# Substitutions in a minibinder against the DED domain of CASP8 and FADD-like apoptosis regulator

The target is the DED domain of CASP8 and FADD-like apoptosis regulator from Pongo abelii.

Target sequence: DYRVLMAEIGEDLDKSDVSSLIFLMKDYMGRGKISKEKSFLDLVVELEKLNLVAPDQLDLLEKCLKNIHRIDLKTKIQK

Starting minibinder: QSAAERRARRVRAVRLSPREERKVERLSRQLFRFYREYRPGGMSDAEIRRMVRRMARDYVARRILAAQ

The predicted pose of the binder on its target:
């Protein structure tokens, strides 16, 4: 269900939301790692490679979604 | 027999509304594009399509049961 949850979140995010998330996450991911044309699922994969996100480690995503004012999606993760 | 088996049976039995079916379809399309790009174990397109439909359907059905 983890990958499906990420897809559901990604469906609800628009391009502006994804750009904001990439901007917030630059401090964690290293510079220039993710292009703006990649989907939210692609962003999640990159964070997984860095051990920042995992099925049992969603704190970073929750924090970032809250910071871009998508608390509705943060709550969806917590369920 | 087991609690897990009983839950799986209930998930399979959930009936989805047309709106819920459309959600399953949207999620399935997203997942299909993802797994085609990140193709696990050399799966064929047909295998991926069946897998992602099952994944999306079970996810939606579980959410419905949890809301009851």
């Amino acid at each position: 269900d983890y990958r499906v949850l990420m897809a559901e979140i990604g469906e609800d995010l628009d391009k502006s939301d994804v750009s904001s998330l990439i901007f917030l996450m630059k401090d964690y991911m290293g510079r220039g790692k993710i292009s703006k044309e990649k989907s939210f699922l692609d962003l999640v994969v990159e964070l997984e490679k860095l051990n920042l996100v995992a099925p049992d480690q969603l704190d970073l995503l929750e924090k970032c979604l809250k910071n871009i004012h998508r608390i509705d999606l943060k709550t969806k993760i917590q369920k | 027999q087991s609690a897990a088996e009983r839950r799986a049976r209930r998930v399979r039995a959930v009936r989805l509304s047309p709106r819920e079916e459309r959600k399953v379809e949207r999620l399935s399309r997203q997942l299909f594009r993802f797994y085609r790009e990140y193709r696990p174990g050399g799966m064929s397109d047909a295998e991926i399509r069946r897998m992602v439909r099952r994944m999306a359907r079970d996810y939606v059905a579980r959410r419905i049961l949890a809301a009851q």

All structures and effects on binding here are computed rather than measured, reflecting how a prediction model builds and judges the interface.

## L27R, F34W and A56W

With L27R, F34W and A56W, predicted affinity is lower than for the starting design, which remains the baseline. Originally, binder Leu27 rests on target Ala7 and Glu8, binder Phe34 lies against target Arg3, Leu41 and Val45, and binder Ala56 just reaches target Val4. The variant cannot be placed reliably, so its contacts are unknown. Added charge or bulk may disrupt the fit, but no single substitution can be blamed.

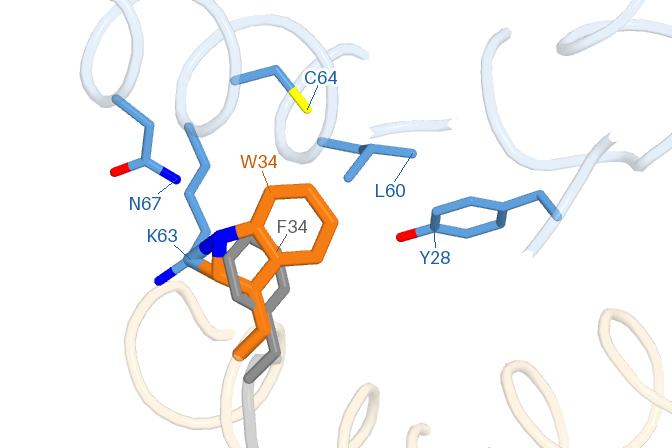
F34W, with the old binder laid onto the new pose, showing the old side chain in gray, the new one in orange, and target Tyr28, Leu60, Lys63, Cys64 and Asn67 in blue. These views use one predicted model apiece and draw its polar contacts as dashes; the text goes by what most predictions agree on, which may be fewer bonds.

## E37Q and Y38I

E37Q with Y38I gives a poorer predicted binder, and neither is kept. In the baseline, binder Glu37 sits near the similarly negative Asp42 of the target, while the binder's loop residue Tyr38 grazes target Asp42 and Val45. Removing a repulsion should help in principle, but the variant's position is too uncertain for contacts to explain the result.

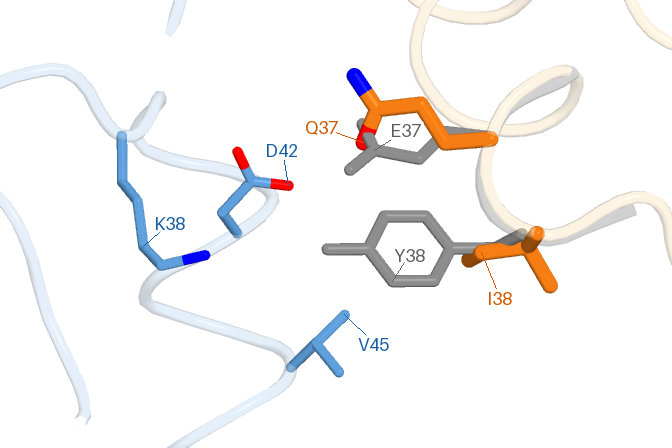
E37Q and Y38I, with target Lys38, Asp42 and Val45.

## L27Y and Y35Q

Computed binding goes down with L27Y and Y35Q, so the starting design stays. Both positions are on binder helix 2, where Leu27 meets target Ala7 and Glu8, and Tyr35 leans on target Arg3. No dependable arrangement emerges for the variant. Tyrosine may be too large at position 27, or glutamine may be a poor replacement for the ring at 35.

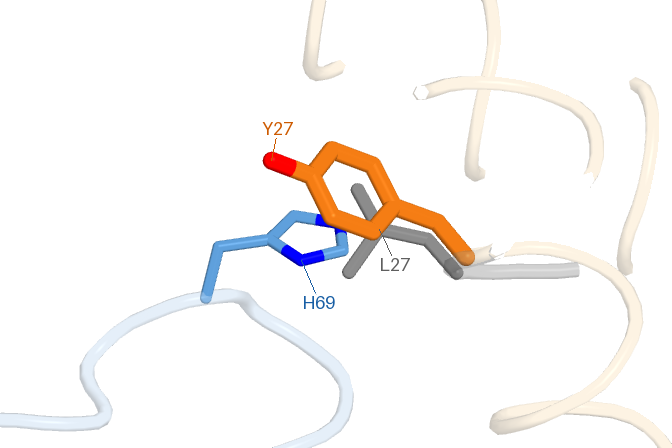
L27Y, with the old binder overlaid on the new pose and target His69 shown.

## Q30V

Q30V is superior by the score and becomes the baseline. Gln30, on binder helix 2, touches target Ala7 and hydrogen-bonds to its backbone. Val30 sits against target Glu11 instead, and binder Arg26 loses its packing and salt bridge with that residue.

The gain comes despite these lost polar interactions. One reading is that a compact nonpolar side chain suits this spot, covering the carbon portion of Glu11 without the cost of stripping water from an amide.

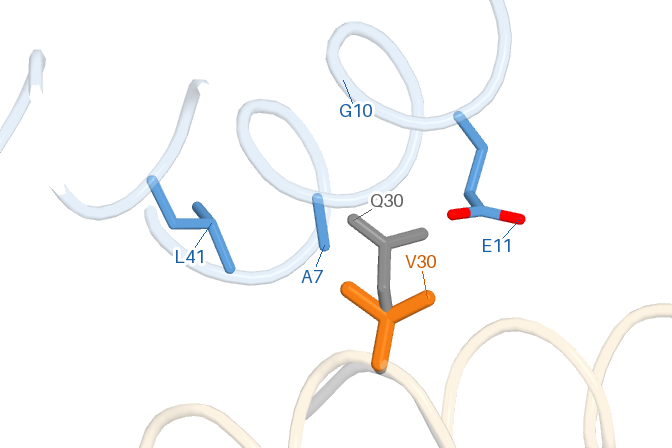
Q30V, with target Ala7, Gly10, Glu11 and Leu41.

## V30L and Y38R

Predicted affinity is about the same with V30L and Y38R, and the baseline holds. Binder Leu30 touches target Glu11, as valine does. Binder Tyr38, which in this baseline hydrogen-bonds to target Asp42 and rests on Val45, gives way to an arginine that forms a salt bridge with Asp42. Elsewhere, binder Arg26 regains its contacts with target Glu11, while binder Arg62 loses its salt bridge to target Asp1. These changes may offset one another.

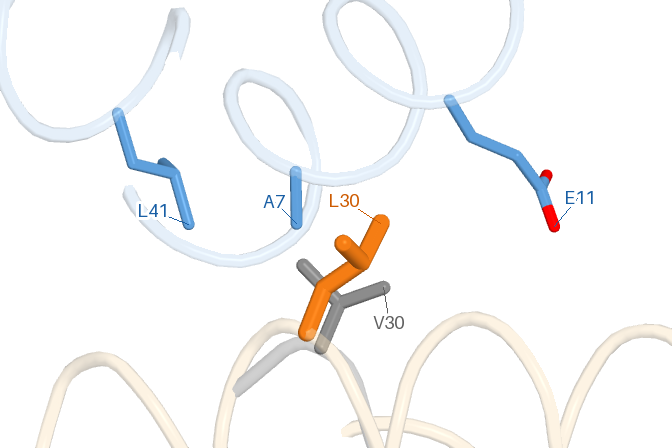
V30L, with target Ala7, Glu11 and Leu41.

## Y38R

On its own, Y38R makes a better predicted binder and is carried forward. The binder's hydrogen bond from Tyr38 to target Asp42 disappears, and Arg38 only brushes target Val45, so direct contacts do not explain the gain. Longer-range attraction to the acidic Asp42 is one possibility. The previous variant differs only in having Leu30, which suggests that valine is the better fit there.

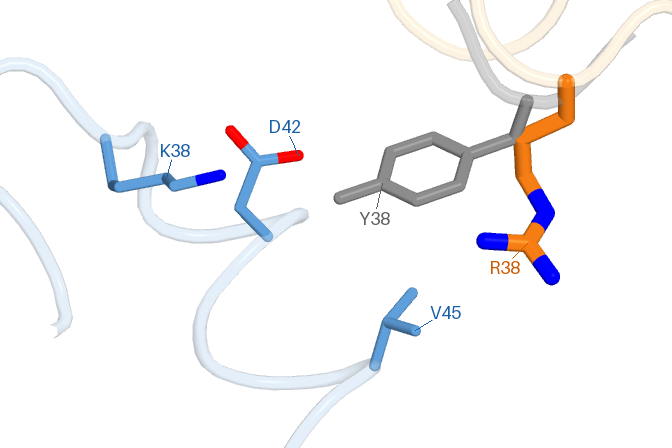
Y38R, with target Lys38, Asp42 and Val45.

## E37K

E37K leaves computed binding essentially unchanged and is not adopted. The charge reversal on binder helix 2 turns a repulsion with target Asp42 into a salt bridge. However, binder Tyr35 loses contact with target Arg3, and binder Arg63 comes near another positive residue, target Lys79. The local benefit may be cancelled elsewhere.

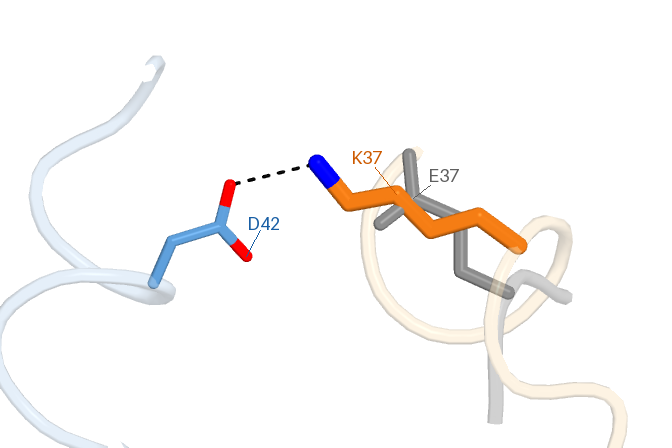
E37K beside target Asp42.

## R19A and Y59A

Predicted affinity is far lower with R19A and Y59A, and both are discarded. Binder position 19 has no lasting target contact before or after. Tyr59, on binder helix 3, spreads across target Asp1, Val4, Leu5 and Glu8 and hydrogen-bonds to Glu8, whereas alanine reaches only Val4.

Binder Lys23 also lets go of target Glu8, and binder Val30 of target Ala7, although binder Arg38 settles onto target Val45. A loosened hold around Glu8 is a plausible cause, but an indirect effect of R19A cannot be excluded.

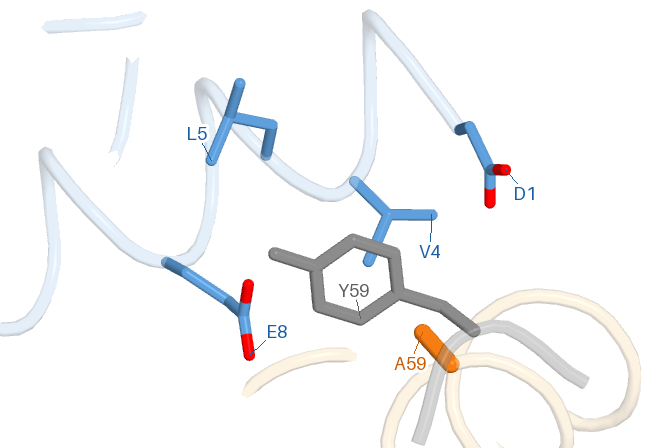
Y59A, with target Asp1, Val4, Leu5 and Glu8.

## K23H, L27I and Y59A

The combination of K23H, L27I and Y59A is slightly superior by the score and becomes the baseline. Binder Ala59 again touches only target Val4. This time binder position 23 stays against target Glu8, with a histidine hydrogen bond replacing the lysine salt bridge, and binder Ile27 keeps leucine's contacts with target Ala7 and Glu8.

Binder Met55 picks up target Arg3, while binder Val30 and Leu31 lose target Ala7 and Val4, respectively. Tyr59 is evidently dispensable in this setting, perhaps because His23 keeps Glu8 engaged, though none of the substitutions is isolated.

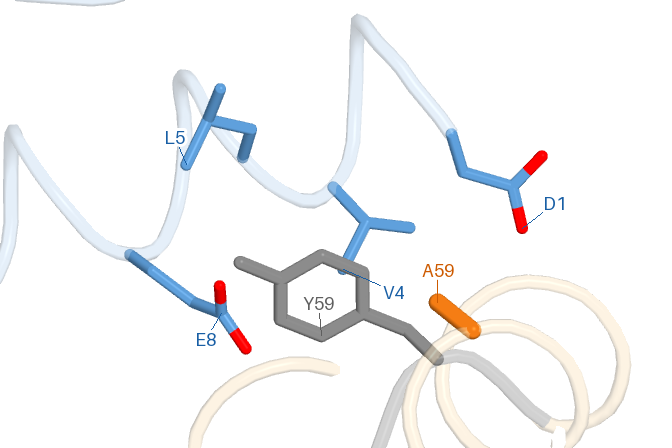
Y59A, shown alongside target Asp1, Val4, Leu5 and Glu8.

## R39P and V52T

Computed binding goes up slightly with R39P and V52T, and both are kept. Neither the binder's loop position 39 nor position 52 on helix 3 consistently touches the target, before or after. The one new contact is between binder Ile27 and target Glu11. Proline restricts the backbone and might adjust how the helices sit, but the threonine could equally contribute.

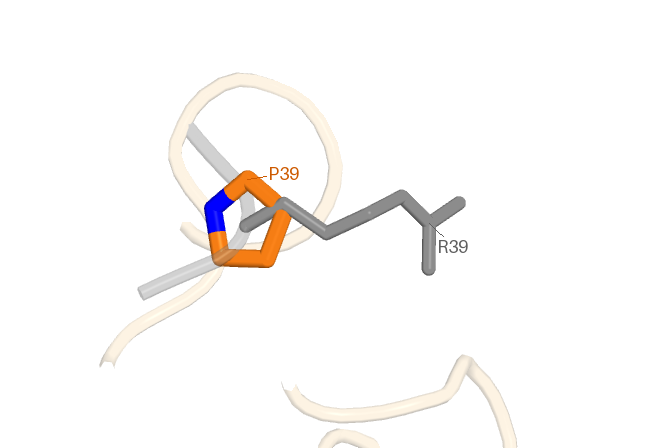
R39P, with no target residue near enough to draw.

## V30E

V30E produces a far poorer predicted binder, so valine stays. Binder Val30 lies against target Glu11, and with glutamate there the model finds no convincing placement. The likely reason is that a negative charge now faces another negative charge where a nonpolar contact used to be.

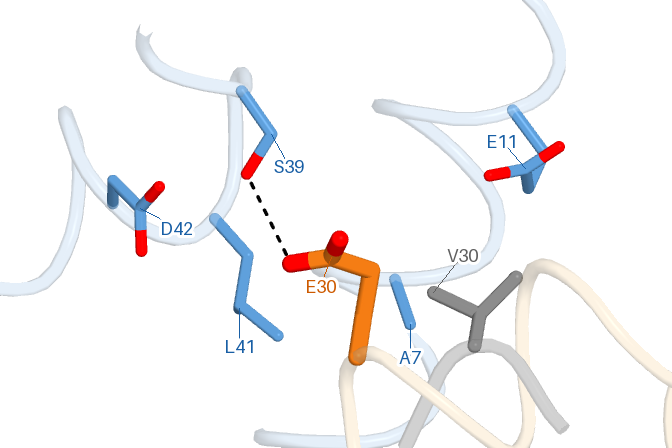
V30E, with target Ala7, Glu11, Ser39, Leu41 and Asp42.

## E37K on the current baseline

Applied to the updated baseline, E37K is about level by the score and is left out. Binder Lys37 again replaces the repulsion with target Asp42 by a salt bridge. Meanwhile, binder Arg38 loses its own bridge to Asp42 and approaches the positive Lys49 of the target, and binder Phe34 and Tyr35 part from target Arg3. Asp42 seems merely to change partners.

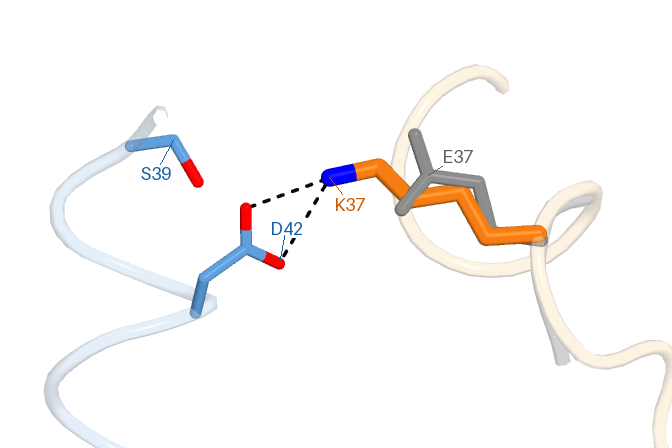
E37K, with target Ser39 and Asp42.

## Q1S, E37K and E47Q

With Q1S, E37K and E47Q together, predicted affinity is slightly higher, and all three enter the baseline. As before, binder Lys37 takes over target Asp42 from binder Arg38, and binder Phe34 and Tyr35 lose target Arg3. Binder positions 1 and 47 make no persistent target contact in either form.

Since E37K alone is neutral, the small gain appears to need at least one of its companions. Removing the charge of Glu47 might suit this acidic site, but the contacts do not settle it.

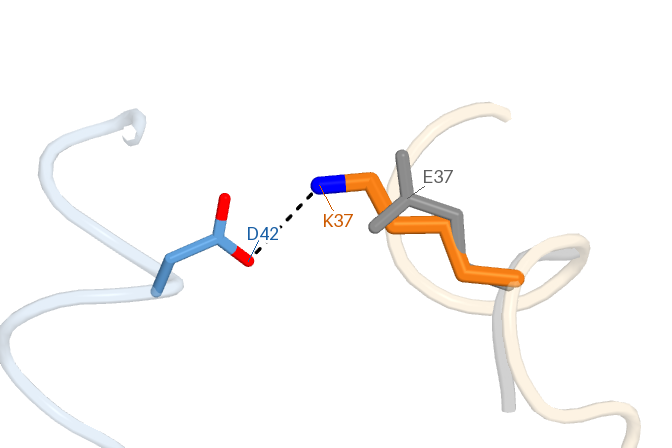
E37K, shown with target Asp42.

## S17T, I27L and A59Y

The variant carrying S17T, I27L and A59Y is inferior by the score and is dropped. Binder loop position 17 has no stable contact either way. Binder Leu27 keeps target Ala7 and Glu8 but lacks isoleucine's reach to Glu11. Binder Tyr59 adds target Leu5 and Glu8, including a hydrogen bond to the latter, to alanine's contacts with Asp1 and Val4.

Binder Val30, Leu31 and Phe34 gain contacts too, so more touching does not guarantee a better prediction. The lost Glu11 contact may matter, but the cause is unresolved.

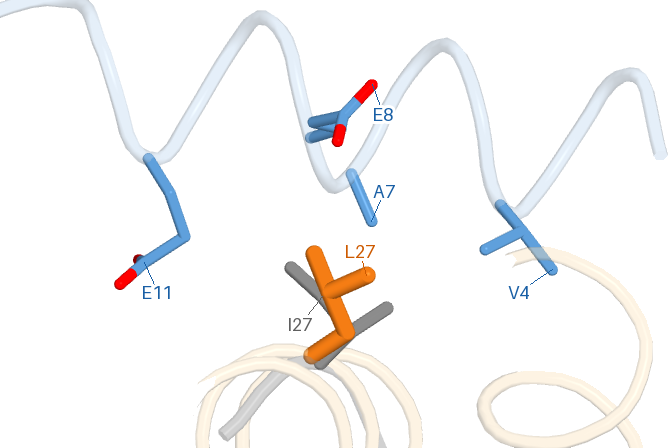
I27L, with target Val4, Ala7, Glu8 and Glu11.

## R62H

Computed binding goes down slightly with R62H, and arginine is retained. Arg62, on binder helix 3, forms a salt bridge with target Asp1, while the shorter, mostly neutral histidine holds no regular contact. New packing of binder Arg26 on target Glu11, and of binder Phe34 and Tyr35 on target Arg3, may soften the loss.

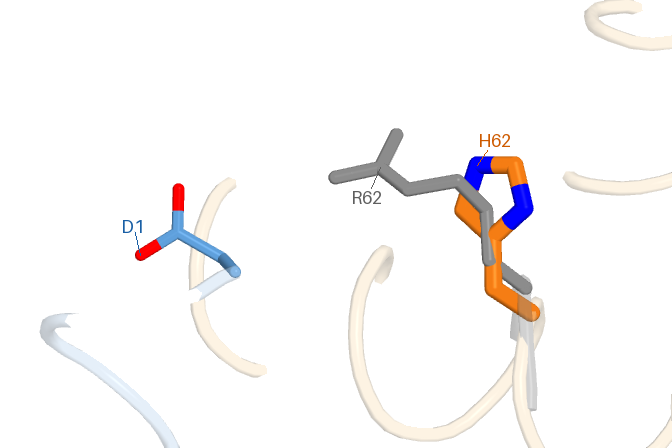
R62H, with target Asp1.

## A56V

A56V makes little difference to predicted affinity and is not kept. On binder helix 3, valine turns alanine's glancing touch on target Val4 into fuller packing. Binder Leu31 also reaches Val4, binder Phe34 meets target Arg3, and binder Arg26 hydrogen-bonds to the backbone of target Glu11. Why these additions bring no benefit is unclear.

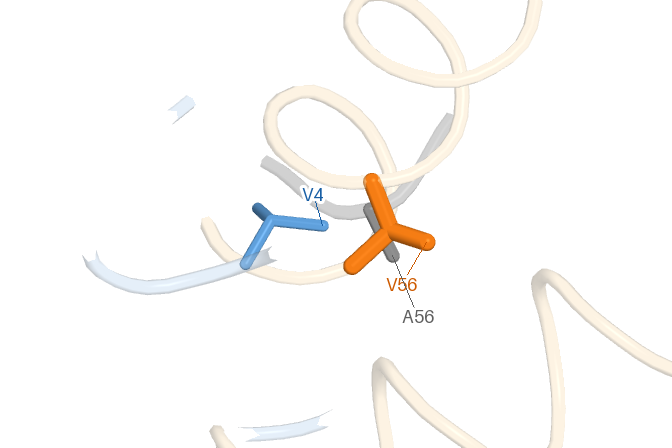
A56V beside target Val4.

## R26K, I27W and A59Y

R26K, I27W and A59Y together are far inferior by the score, and the baseline stands. In that baseline, binder Arg26 forms a salt bridge with target Glu11, binder Ile27 fits against target Ala7, Glu8 and Glu11, and binder Ala59 touches target Asp1 and Val4. The variant has no trustworthy bound structure. Crowding by tryptophan would agree with the other variants that put large residues at position 27, but all of them carry additional substitutions.

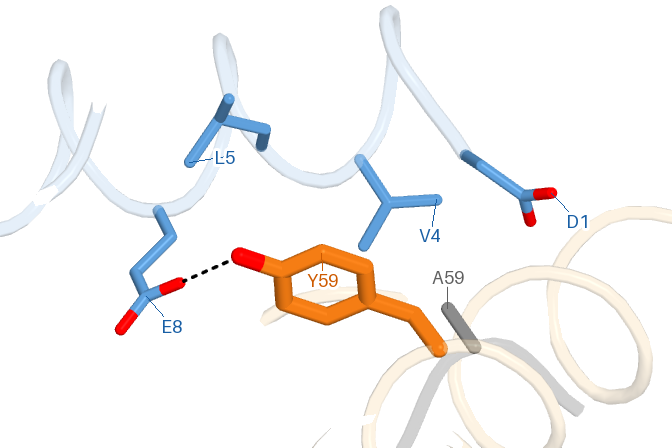
A59Y, with target Asp1, Val4, Leu5 and Glu8.

## The final design

The best design overall carries Q1S, K23H, L27I, Q30V, E37K, Y38R, R39P, E47Q, V52T and Y59A. It is a far better predicted binder than the start, with moderate confidence in its modelled interface.

Final sequence: SSAAERRARRVRAVRLSPREERHVERISRVLFRFYRKRPPGGMSDAQIRRMTRRMARDAVARRILAAQ

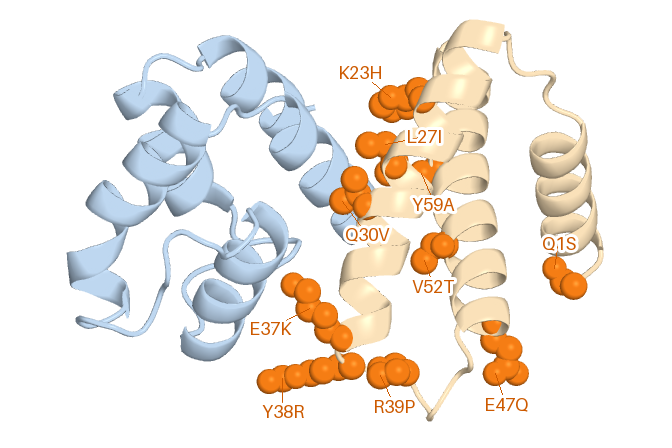
The final complex, with the target in pale blue, the binder in pale orange and side chains that differ from the start as orange spheres.

## What this target wants from a binder

The predictions favor a nonpolar strip on binder helix 2. Ile27, Val30 and Leu31 together cover target Arg3, Ala7, Glu8 and Glu11, while binder Phe34 lies on target Leu41 and Val45. From binder helix 3, Met55 meets target Arg3, and Ala59 meets target Asp1 and Val4. The clearest preference is at binder position 30, where valine does better than glutamine, apparently better than leucine, and far better than glutamate.

Around that strip, the predictions favor positive or hydrogen-bonding partners for the target's acidic residues: binder His23 and Arg63 for Glu8, Arg26 for Glu11, Arg62 for Asp1, and Lys37 for Asp42. Arginine at binder position 38 helps as a single substitution, whereas adding Lys37 alone beside it is neutral.

The predictions argue most directly against a negative charge at binder position 30, and mildly against replacing Arg62 with histidine. Large side chains at 27 look risky, although that evidence comes only from combined substitutions. Position 59 depends on context: alanine accompanies a large predicted loss with R19A but a slight gain with K23H and L27I, so it is best judged together with the rest of the binder.